# Mutating a minibinder against a Clostridium NlpC/P60 protein

The target is an NlpC/P60 domain-containing protein from Clostridium.

Target sequence: MMKMPKKLMMFAVSFSTVLCITSAINFKTAFAATLPEKVLIINERTGLQLHMDANNNIGSWNDPKNTANQWILRPIGNYYNIINVKSNLQLHLDSSNNFRAYNDEQNTSNMWDIVSVGNDYYVIKNVRTGLQLHLTSTNKIGAYNDDQNKSNHWKLEDNLDAEVKVHDIDTPAVQQKQEDNRGQNVIDYAKNFLGTPYAYGGTTPRGFDCSGFTQYVYNNFGQTIGRTTYNQVNSGQAVSRDNLKPGDLVFTDPGHVGMYVGDNQMIHAPYPGAKIRIEGIWKFYAGRRIMN

Starting minibinder: MPLTEEDYRFSPDFLERLAKMSPEEKQKVFEAVKESGLAGLQKLKDEGAPQEEIEAVLAALQELFSSPPFKEQREEGEAFMEELRREFGKR

This is the structural model for those sequences.
Amino acid sequence: MMKMPKKLMMFAVSFSTVLCITSAINFKTAFAATLPEKVLIINERTGLQLHMDANNNIGSWNDPKNTANQWILRPIGNYYNIINVKSNLQLHLDSSNNFRAYNDEQNTSNMWDIVSVGNDYYVIKNVRTGLQLHLTSTNKIGAYNDDQNKSNHWKLEDNLDAEVKVHDIDTPAVQQKQEDNRGQNVIDYAKNFLGTPYAYGGTTPRGFDCSGFTQYVYNNFGQTIGRTTYNQVNSGQAVSRDNLKPGDLVFTDPGHVGMYVGDNQMIHAPYPGAKIRIEGIWKFYAGRRIMN
Amino acid sequence: MPLTEEDYRFSPDFLERLAKMSPEEKQKVFEAVKESGLAGLQKLKDEGAPQEEIEAVLAALQELFSSPPFKEQREEGEAFMEELRREFGKR
Repeated sequence: MMKMPKKLMMFAVSFSTVLCITSAINFKTAFAATLPEKVLIINERTGLQLHMDANNNIGSWNDPKNTANQWILRPIGNYYNIINVKSNLQLHLDSSNNFRAYNDEQNTSNMWDIVSVGNDYYVIKNVRTGLQLHLTSTNKIGAYNDDQNKSNHWKLEDNLDAEVKVHDIDTPAVQQKQEDNRGQNVIDYAKNFLGTPYAYGGTTPRGFDCSGFTQYVYNNFGQTIGRTTYNQVNSGQAVSRDNLKPGDLVFTDPGHVGMYVGDNQMIHAPYPGAKIRIEGIWKFYAGRRIMN
Repeated sequence: MPLTEEDYRFSPDFLERLAKMSPEEKQKVFEAVKESGLAGLQKLKDEGAPQEEIEAVLAALQELFSSPPFKEQREEGEAFMEELRREFGKR
């Protein structure tokens, strides 16, 4: 087994924006006036609705006729308070970035910027923090920024009698590369090996097995991972199926690994007689994030 | 530390996919396993791998060739394993 360490250079990019404050723009107020007053807040990935339980915890649940799943969008300046119909308590993001039920109309932690992302979906951003309402892979509510993640996209349905369909499919986030291109760089490099034959015990471009391929690719980025799926399944940080990003290791069982490329697909060395290819993820056992 | 048989064992998922293949495709995979196993053992030997790692590969290949998906190739697989053990096994 051979490792080829690589050096990585990291740097930060910052942007300056010009703020124009001399023209009053009624554009946001006009668009706020077009949002429905009472809605279901329906996650794009799952169809689960934002829910406040009997203990005032914020979660997700499929019960669209329950007033605990129904919310009033009350305008406040250019933003909204989001008020649970059953409890009359507001959606709040506390100082530890946990979702709470708490009334304070004047608190920017209770104010939400509801921004269209097209196709009748919205991101819901906390005014104080800029963090978005997010549905985790375990269907819990969290604060996480990702404009391209269906787990951050919400439909505002004002027909409270509408049929709401819930689905268990993992819908991979399509990640647009920004200043952070770590995982996509891994995948771009890995794609150079499409068509390479599977080789039992293989660790080089002459032929790879599944874990030899992932090891070789990550070595190019200075990340040392183990030779075997056994080693690799415990490497890095655990990642749920719905939080997979390009570059994450995907295990279909304890003995098989590939790398997530987006859209519920992985690149992998499948088995003897096959070649490295991109293939739909037919089974999910574990996900691992190697690079930060 | 040398890799073990567990580290070289083919995954249950591979065995499931193999079981669903046509007889023609199974035969192609069987031939590819023979070729890849031989090349892998030769590489380990050329690199001076510990004998226990070579034995781990031999054990994993034996298990695969004895598995239900390769029932039709059982005799050929056994014969091939005898050749591999003669060339790479303990003396």

All structures and outcomes here are computed predictions rather than laboratory measurements.

## 1. Glu6 to Gln and Asp13 to Ser

The binder's Glu6, in its opening loop, hydrogen-bonds to target Tyr230. Its Asp13, in helix 1, forms a salt bridge with target Lys283 and hydrogen bonds with Trp282 and, through the backbone, the like-charged Asp253. Would you regret ordering Glu6 to Gln with Asp13 to Ser?

Result: No, predicted binding improves, and this mutant becomes the parent, the design on which further mutations are made.

Gln6 touches Tyr230 without the hydrogen bond. Ser13 gives up the salt bridge but hydrogen-bonds to target Thr252 and Asp253, and binder Pro12 now meets Asp253 too. Placing a neutral hydroxyl beside that carboxylate plausibly relieves repulsion, though neither mutation is tested alone.

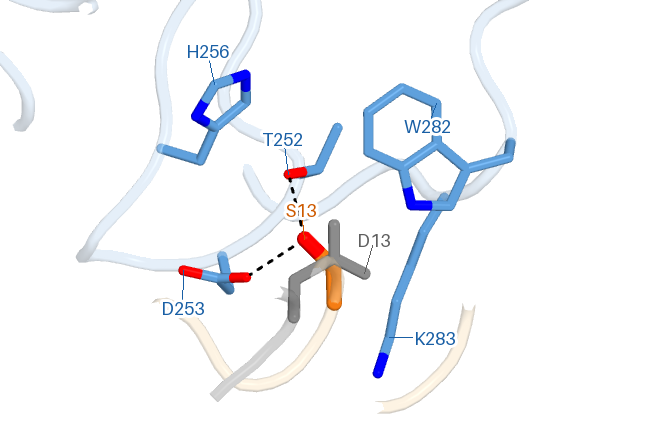
Asp13 to Ser, with the old side chain gray, the new one orange, and target Thr252, Asp253, His256, Trp282 and Lys283 blue. The close-ups each come from a single predicted structure, whose polar contacts are dashed; the text follows the consensus of the predictions, so the two can differ.

## 2. Val33 to Met

Val33, in the binder's helix 2, rests against target Pro272. What is your verdict on Val33 to Met: tighter, looser or the same?

Result: Much looser, by prediction. The parent stays.

The mutant cannot be placed reliably on the target, so its contacts are unknown. Methionine may be too long for the space beside Pro272.

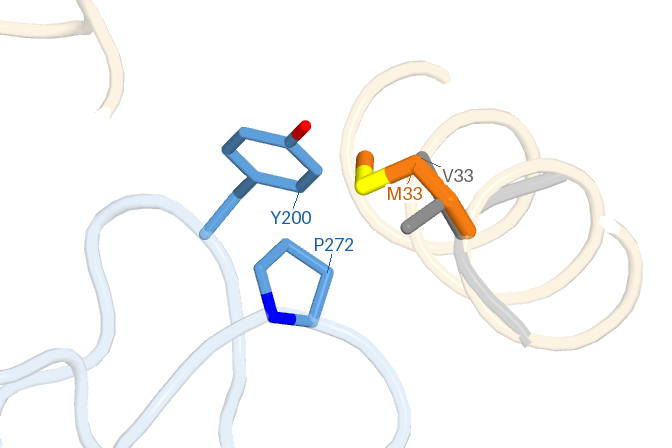
Val33 to Met, overlaid on the parent's pose, with target Tyr200 and Pro272.

## 3. Val29 to Ala

In the same helix, binder Val29 leans on target Tyr271. Can you order Val29 to Ala without worrying about losing binding?

Result: No, binding is expected to drop, so Val29 remains.

Ala29 makes no consistent contact with the target. Its single methyl group probably falls short of the tyrosine ring.

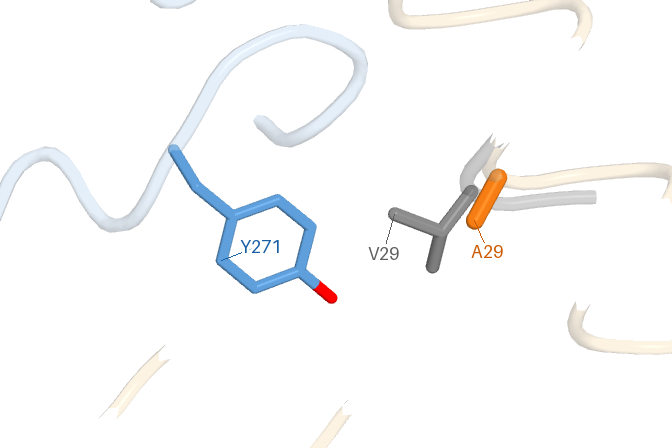
Val29 to Ala beside target Tyr271.

## 4. Arg17 to Met

Arg17, in the binder's helix 1, forms a salt bridge with target Glu279 and lies against Trp282, close to the target's positive Arg277. Does Arg17 to Met leave affinity intact?

Result: No, computed affinity drops. The parent keeps Arg17.

Met17 touches target Tyr271 instead. Binder Ser11 also loses a hydrogen bond to target Asp253, and binder Ala32 leaves target Gly273. The arginine's interactions seem to outweigh any repulsion from Arg277.

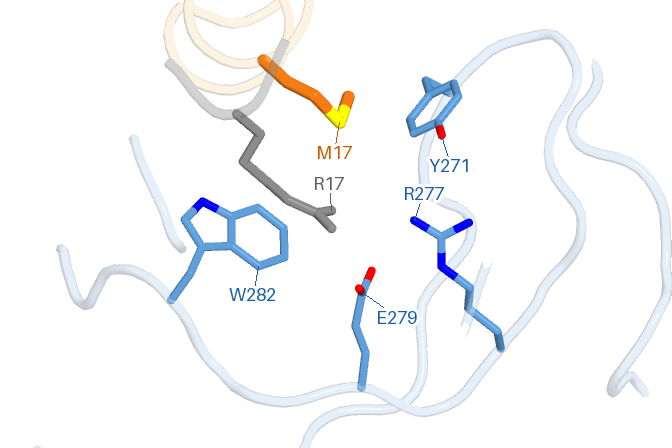
Arg17 to Met among target Tyr271, Arg277, Glu279 and Trp282.

## 5. Arg17 to His

The parent's Arg17 still reaches target Glu279 and Trp282. After Arg17 to His, does binding go down?

Result: Yes, predicted binding falls sharply, and the mutant is set aside.

No dependable bound structure emerges. Histidine is shorter and mostly neutral, so, like methionine, it probably cannot replace the salt bridge.

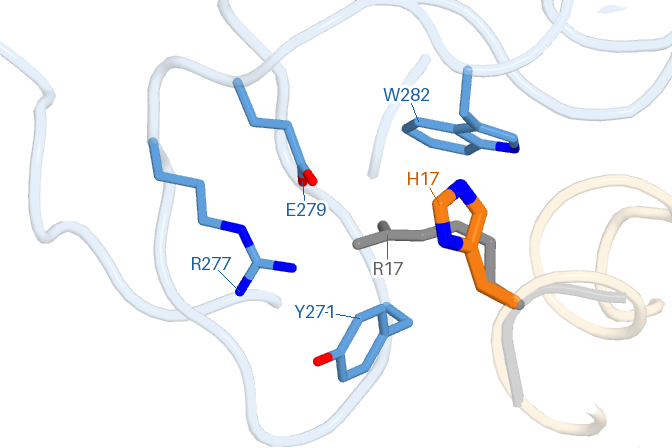
Arg17 to His, overlaid on the parent's pose, with target Tyr271, Arg277, Glu279 and Trp282.

## 6. Val29 to Trp

Binder Val29 offers target Tyr271 a compact hydrophobic surface. Is Val29 to Trp a mutation you would regret ordering?

Result: Probably; modelled binding gets far worse. The parent is unchanged.

The mutant's position on the target is uncertain, but the bulky indole may crowd Tyr271 and its loop. Since alanine also does worse, this site seems to prefer an intermediate size.

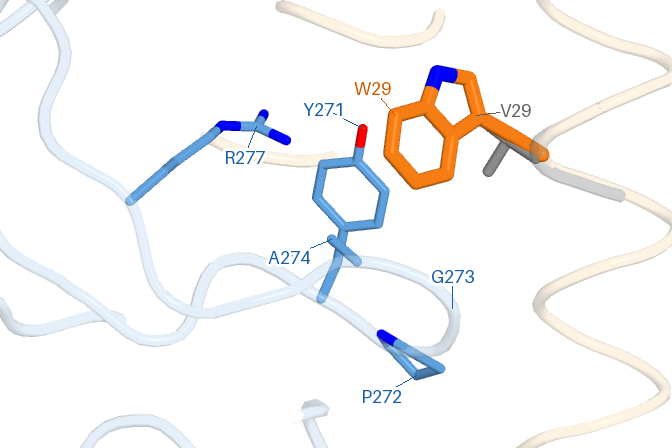
Val29 to Trp, overlaid on the parent's pose, with target Tyr271, Pro272, Gly273, Ala274 and Arg277.

## 7. Pro12 to Ser and Val33 to Ala

Binder Pro12, in helix 1, touches target Asp253, while binder Val33 meets target Pro272. With Pro12 to Ser and Val33 to Ala, is binding tighter, looser or the same?

Result: Much tighter, by prediction. Both mutations enter the parent.

Ser12 only grazes Asp253, Ala33 keeps the Pro272 contact, and binder Ala32 loses target Gly273. A smaller residue at position 33 may let helix 2 settle more comfortably, which would fit methionine's poor showing. The gain could also come from Ser12, however.

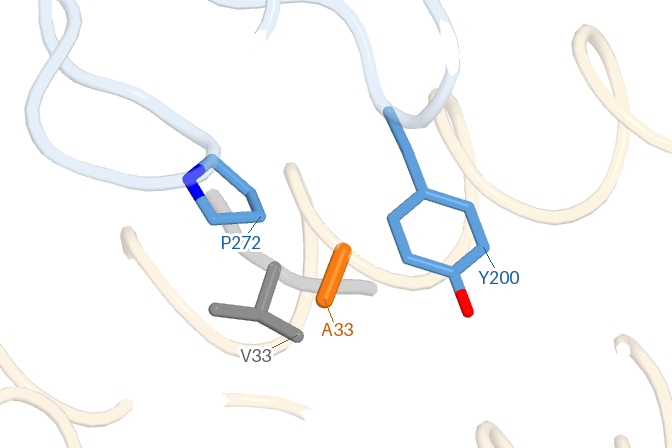
Val33 to Ala beside target Tyr200 and Pro272.

## 8. Leu61 to Val

Leu61 extends from the binder's helix 3 to target Tyr200. Can you order Leu61 to Val and expect to keep binding?

Result: No, predicted binding drops steeply. Leu61 stays.

Val61 still touches Tyr200, and binder Phe10 gains a contact with target Tyr198, so the contacts do not explain the loss. Valine's shorter reach and weaker preference for helices are possible causes.

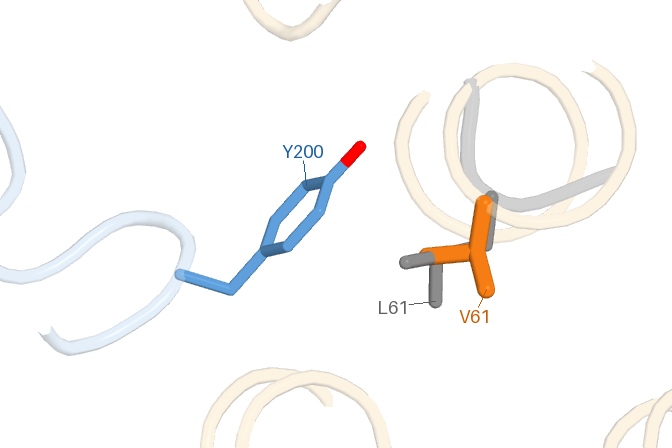
Leu61 to Val beside target Tyr200, with the parent overlaid on the mutant's pose.

## 9. Phe14 to Trp

Phe14, in the binder's helix 1, sits against target Tyr271. Is affinity intact after Phe14 to Trp?

Result: No, computed affinity is far lower. The parent retains Phe14.

Trp14 meets the same tyrosine, so no lost contact accounts for this. The larger ring system may fit poorly in a space that suits phenylalanine.

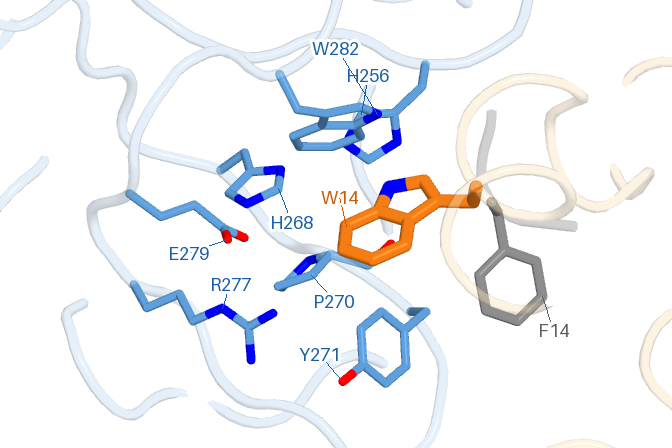
Phe14 to Trp among target residues including His256, His268, Tyr271 and Trp282.

## 10. Glu16 to Gln and Ala32 to Gln

Binder Glu16, in helix 1, forms a salt bridge with target Lys283. Binder Ala32, in helix 2, now lies against target Pro272. After Glu16 to Gln and Ala32 to Gln, does binding go down?

Result: Yes, it is predicted to go down a long way. Neither mutation is kept.

The modelled complex is too uncertain to inspect. Gln16 removes a charge that complements Lys283, and Gln32 adds bulk near Pro272. Either or both could be responsible.

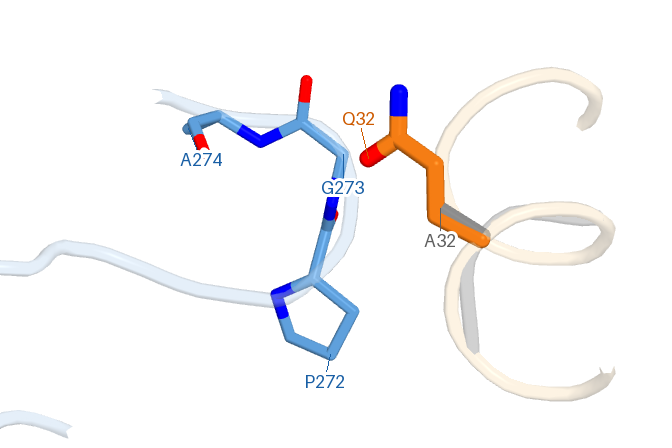
Ala32 to Gln, overlaid on the parent's pose, with target Pro272, Gly273 and Ala274.

## 11. Gly40 to Leu

Gly40, in the binder's helix 2, makes only glancing contact with target Tyr200. Would you regret ordering Gly40 to Leu?

Result: No, predicted binding improves greatly. This mutant becomes the parent.

Leu40 nestles against target Tyr200 and Gly201. It probably fills space that glycine leaves empty, burying more of the aromatic ring, and it may also steady the helix. Here the gain belongs to a single mutation.

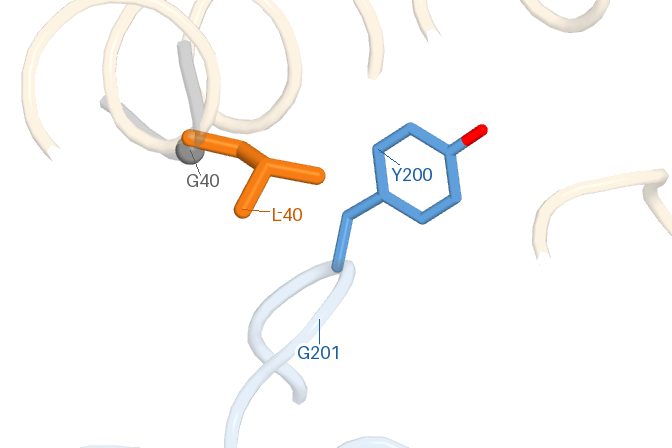
Gly40 to Leu beside target Tyr200 and Gly201.

## 12. Leu3 to Asp and Tyr8 to Met

In the binder's opening loop, Leu3 lies against target Arg227, and Tyr8 holds target Tyr200 through packing and a backbone hydrogen bond. Can you order Leu3 to Asp with Tyr8 to Met without losing binding?

Result: No, binding is expected to drop heavily. The parent stands.

Asp3 finds no stable partner, despite the opposite charge on Arg227, while Met8 keeps both Tyr200 interactions. Binder Phe14 gains target Pro272, but binder Gln6 and Ser13 lose their packing against target Tyr230 and Asp253, respectively. The loop may be less well anchored, though the two mutations' effects cannot be separated.

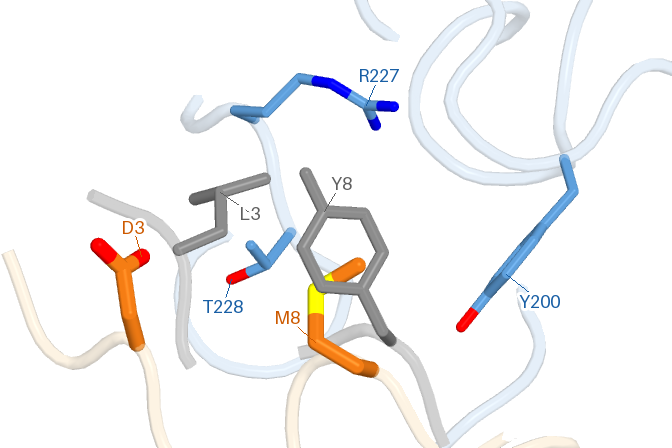
Tyr8 to Met and Leu3 to Asp with target Tyr200, Arg227 and Thr228.

## 13. Gln6 to Asp and Phe10 to Pro

In that same loop, binder Gln6 touches target Tyr230, and binder Phe10 spans target Tyr200 and Pro272. Do Gln6 to Asp and Phe10 to Pro leave affinity intact?

Result: No, modelled affinity drops, and both are discarded.

Asp6 scarcely reaches Tyr230, and Pro10 has no lasting target contact. Binder Tyr8 also loses both interactions with Tyr200. Proline removes an aromatic ring and restricts the backbone, which may reshape the loop, but Asp6 could contribute too.

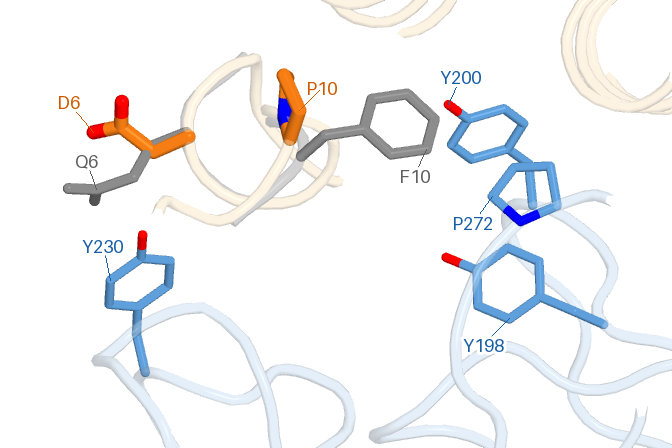
Phe10 to Pro and Gln6 to Asp with target Tyr198, Tyr200, Tyr230 and Pro272.

## 14. Ser13 to Asp and Arg17 to Met

Binder Ser13 hydrogen-bonds to target Thr252 and Asp253, and binder Arg17 pairs with target Glu279. After Ser13 to Asp and Arg17 to Met, does binding go down?

Result: Yes, predicted binding falls markedly. The parent is retained.

No trustworthy binding arrangement is found. Arg17 to Met alone costs less in mutant 4, suggesting that an acid beside Asp253 adds to the harm, although the two mutants have different parents.

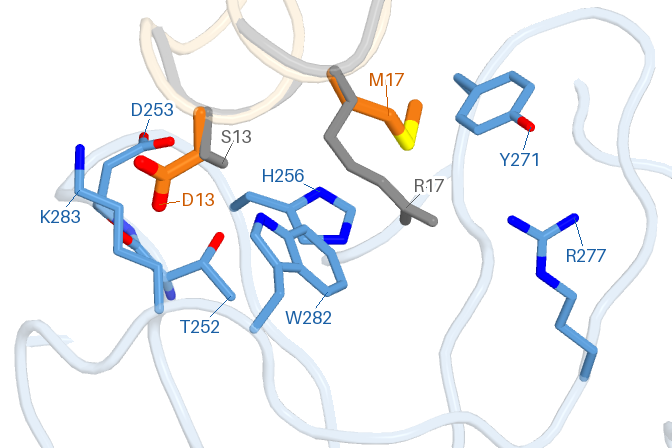
Ser13 to Asp and Arg17 to Met, overlaid on the parent's pose, with target residues including Thr252, Asp253, Arg277 and Trp282.

## The final design

The best design is mutant 11, predicted to bind far better than the start, with a confidently modelled interface. It carries Glu6 to Gln, Pro12 to Ser, Asp13 to Ser, Val33 to Ala and Gly40 to Leu.

Final sequence: MPLTEQDYRFSSSFLERLAKMSPEEKQKVFEAAKESGLALLQKLKDEGAPQEEIEAVLAALQELFSSPPFKEQREEGEAFMEELRREFGKR

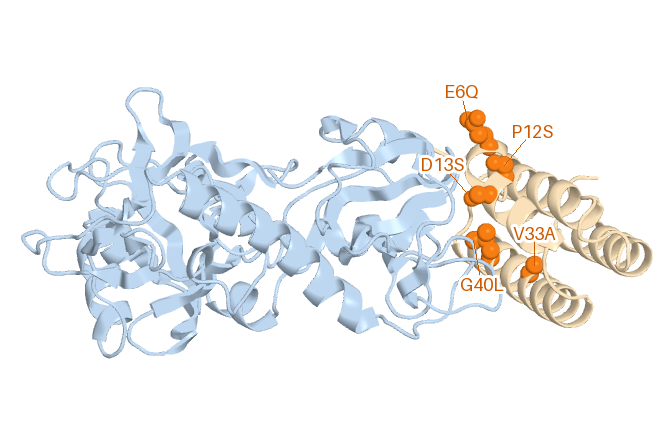
The final complex, with the target pale blue, the binder pale orange and the side chains that differ from the start as orange spheres.

## What this target wants from a binder

The predictions favor hydrophobic cover for target Tyr200, supplied by binder Tyr8, Phe10, Leu40 and Leu61. Leucine at position 40 is the clearest single gain, while valine is a poor substitute at 61.

Around target Tyr271 and Pro272, they favor carefully sized binder side chains: phenylalanine at 14, valine at 29 and, on evidence from paired mutations, alanine at 32 and 33. They disfavor tryptophan at 14 or 29, alanine at 29 and methionine at 33.

On the polar side, they favor binder Arg17 facing target Glu279, over methionine or histidine. Paired mutations suggest, less firmly, keeping binder Glu16 for target Lys283 and a neutral hydrogen-bond donor such as Ser13 beside target Asp253. With the same caution, they argue against an acid at binder position 13 and for preserving Leu3, Gln6, Tyr8 and Phe10 in the opening loop.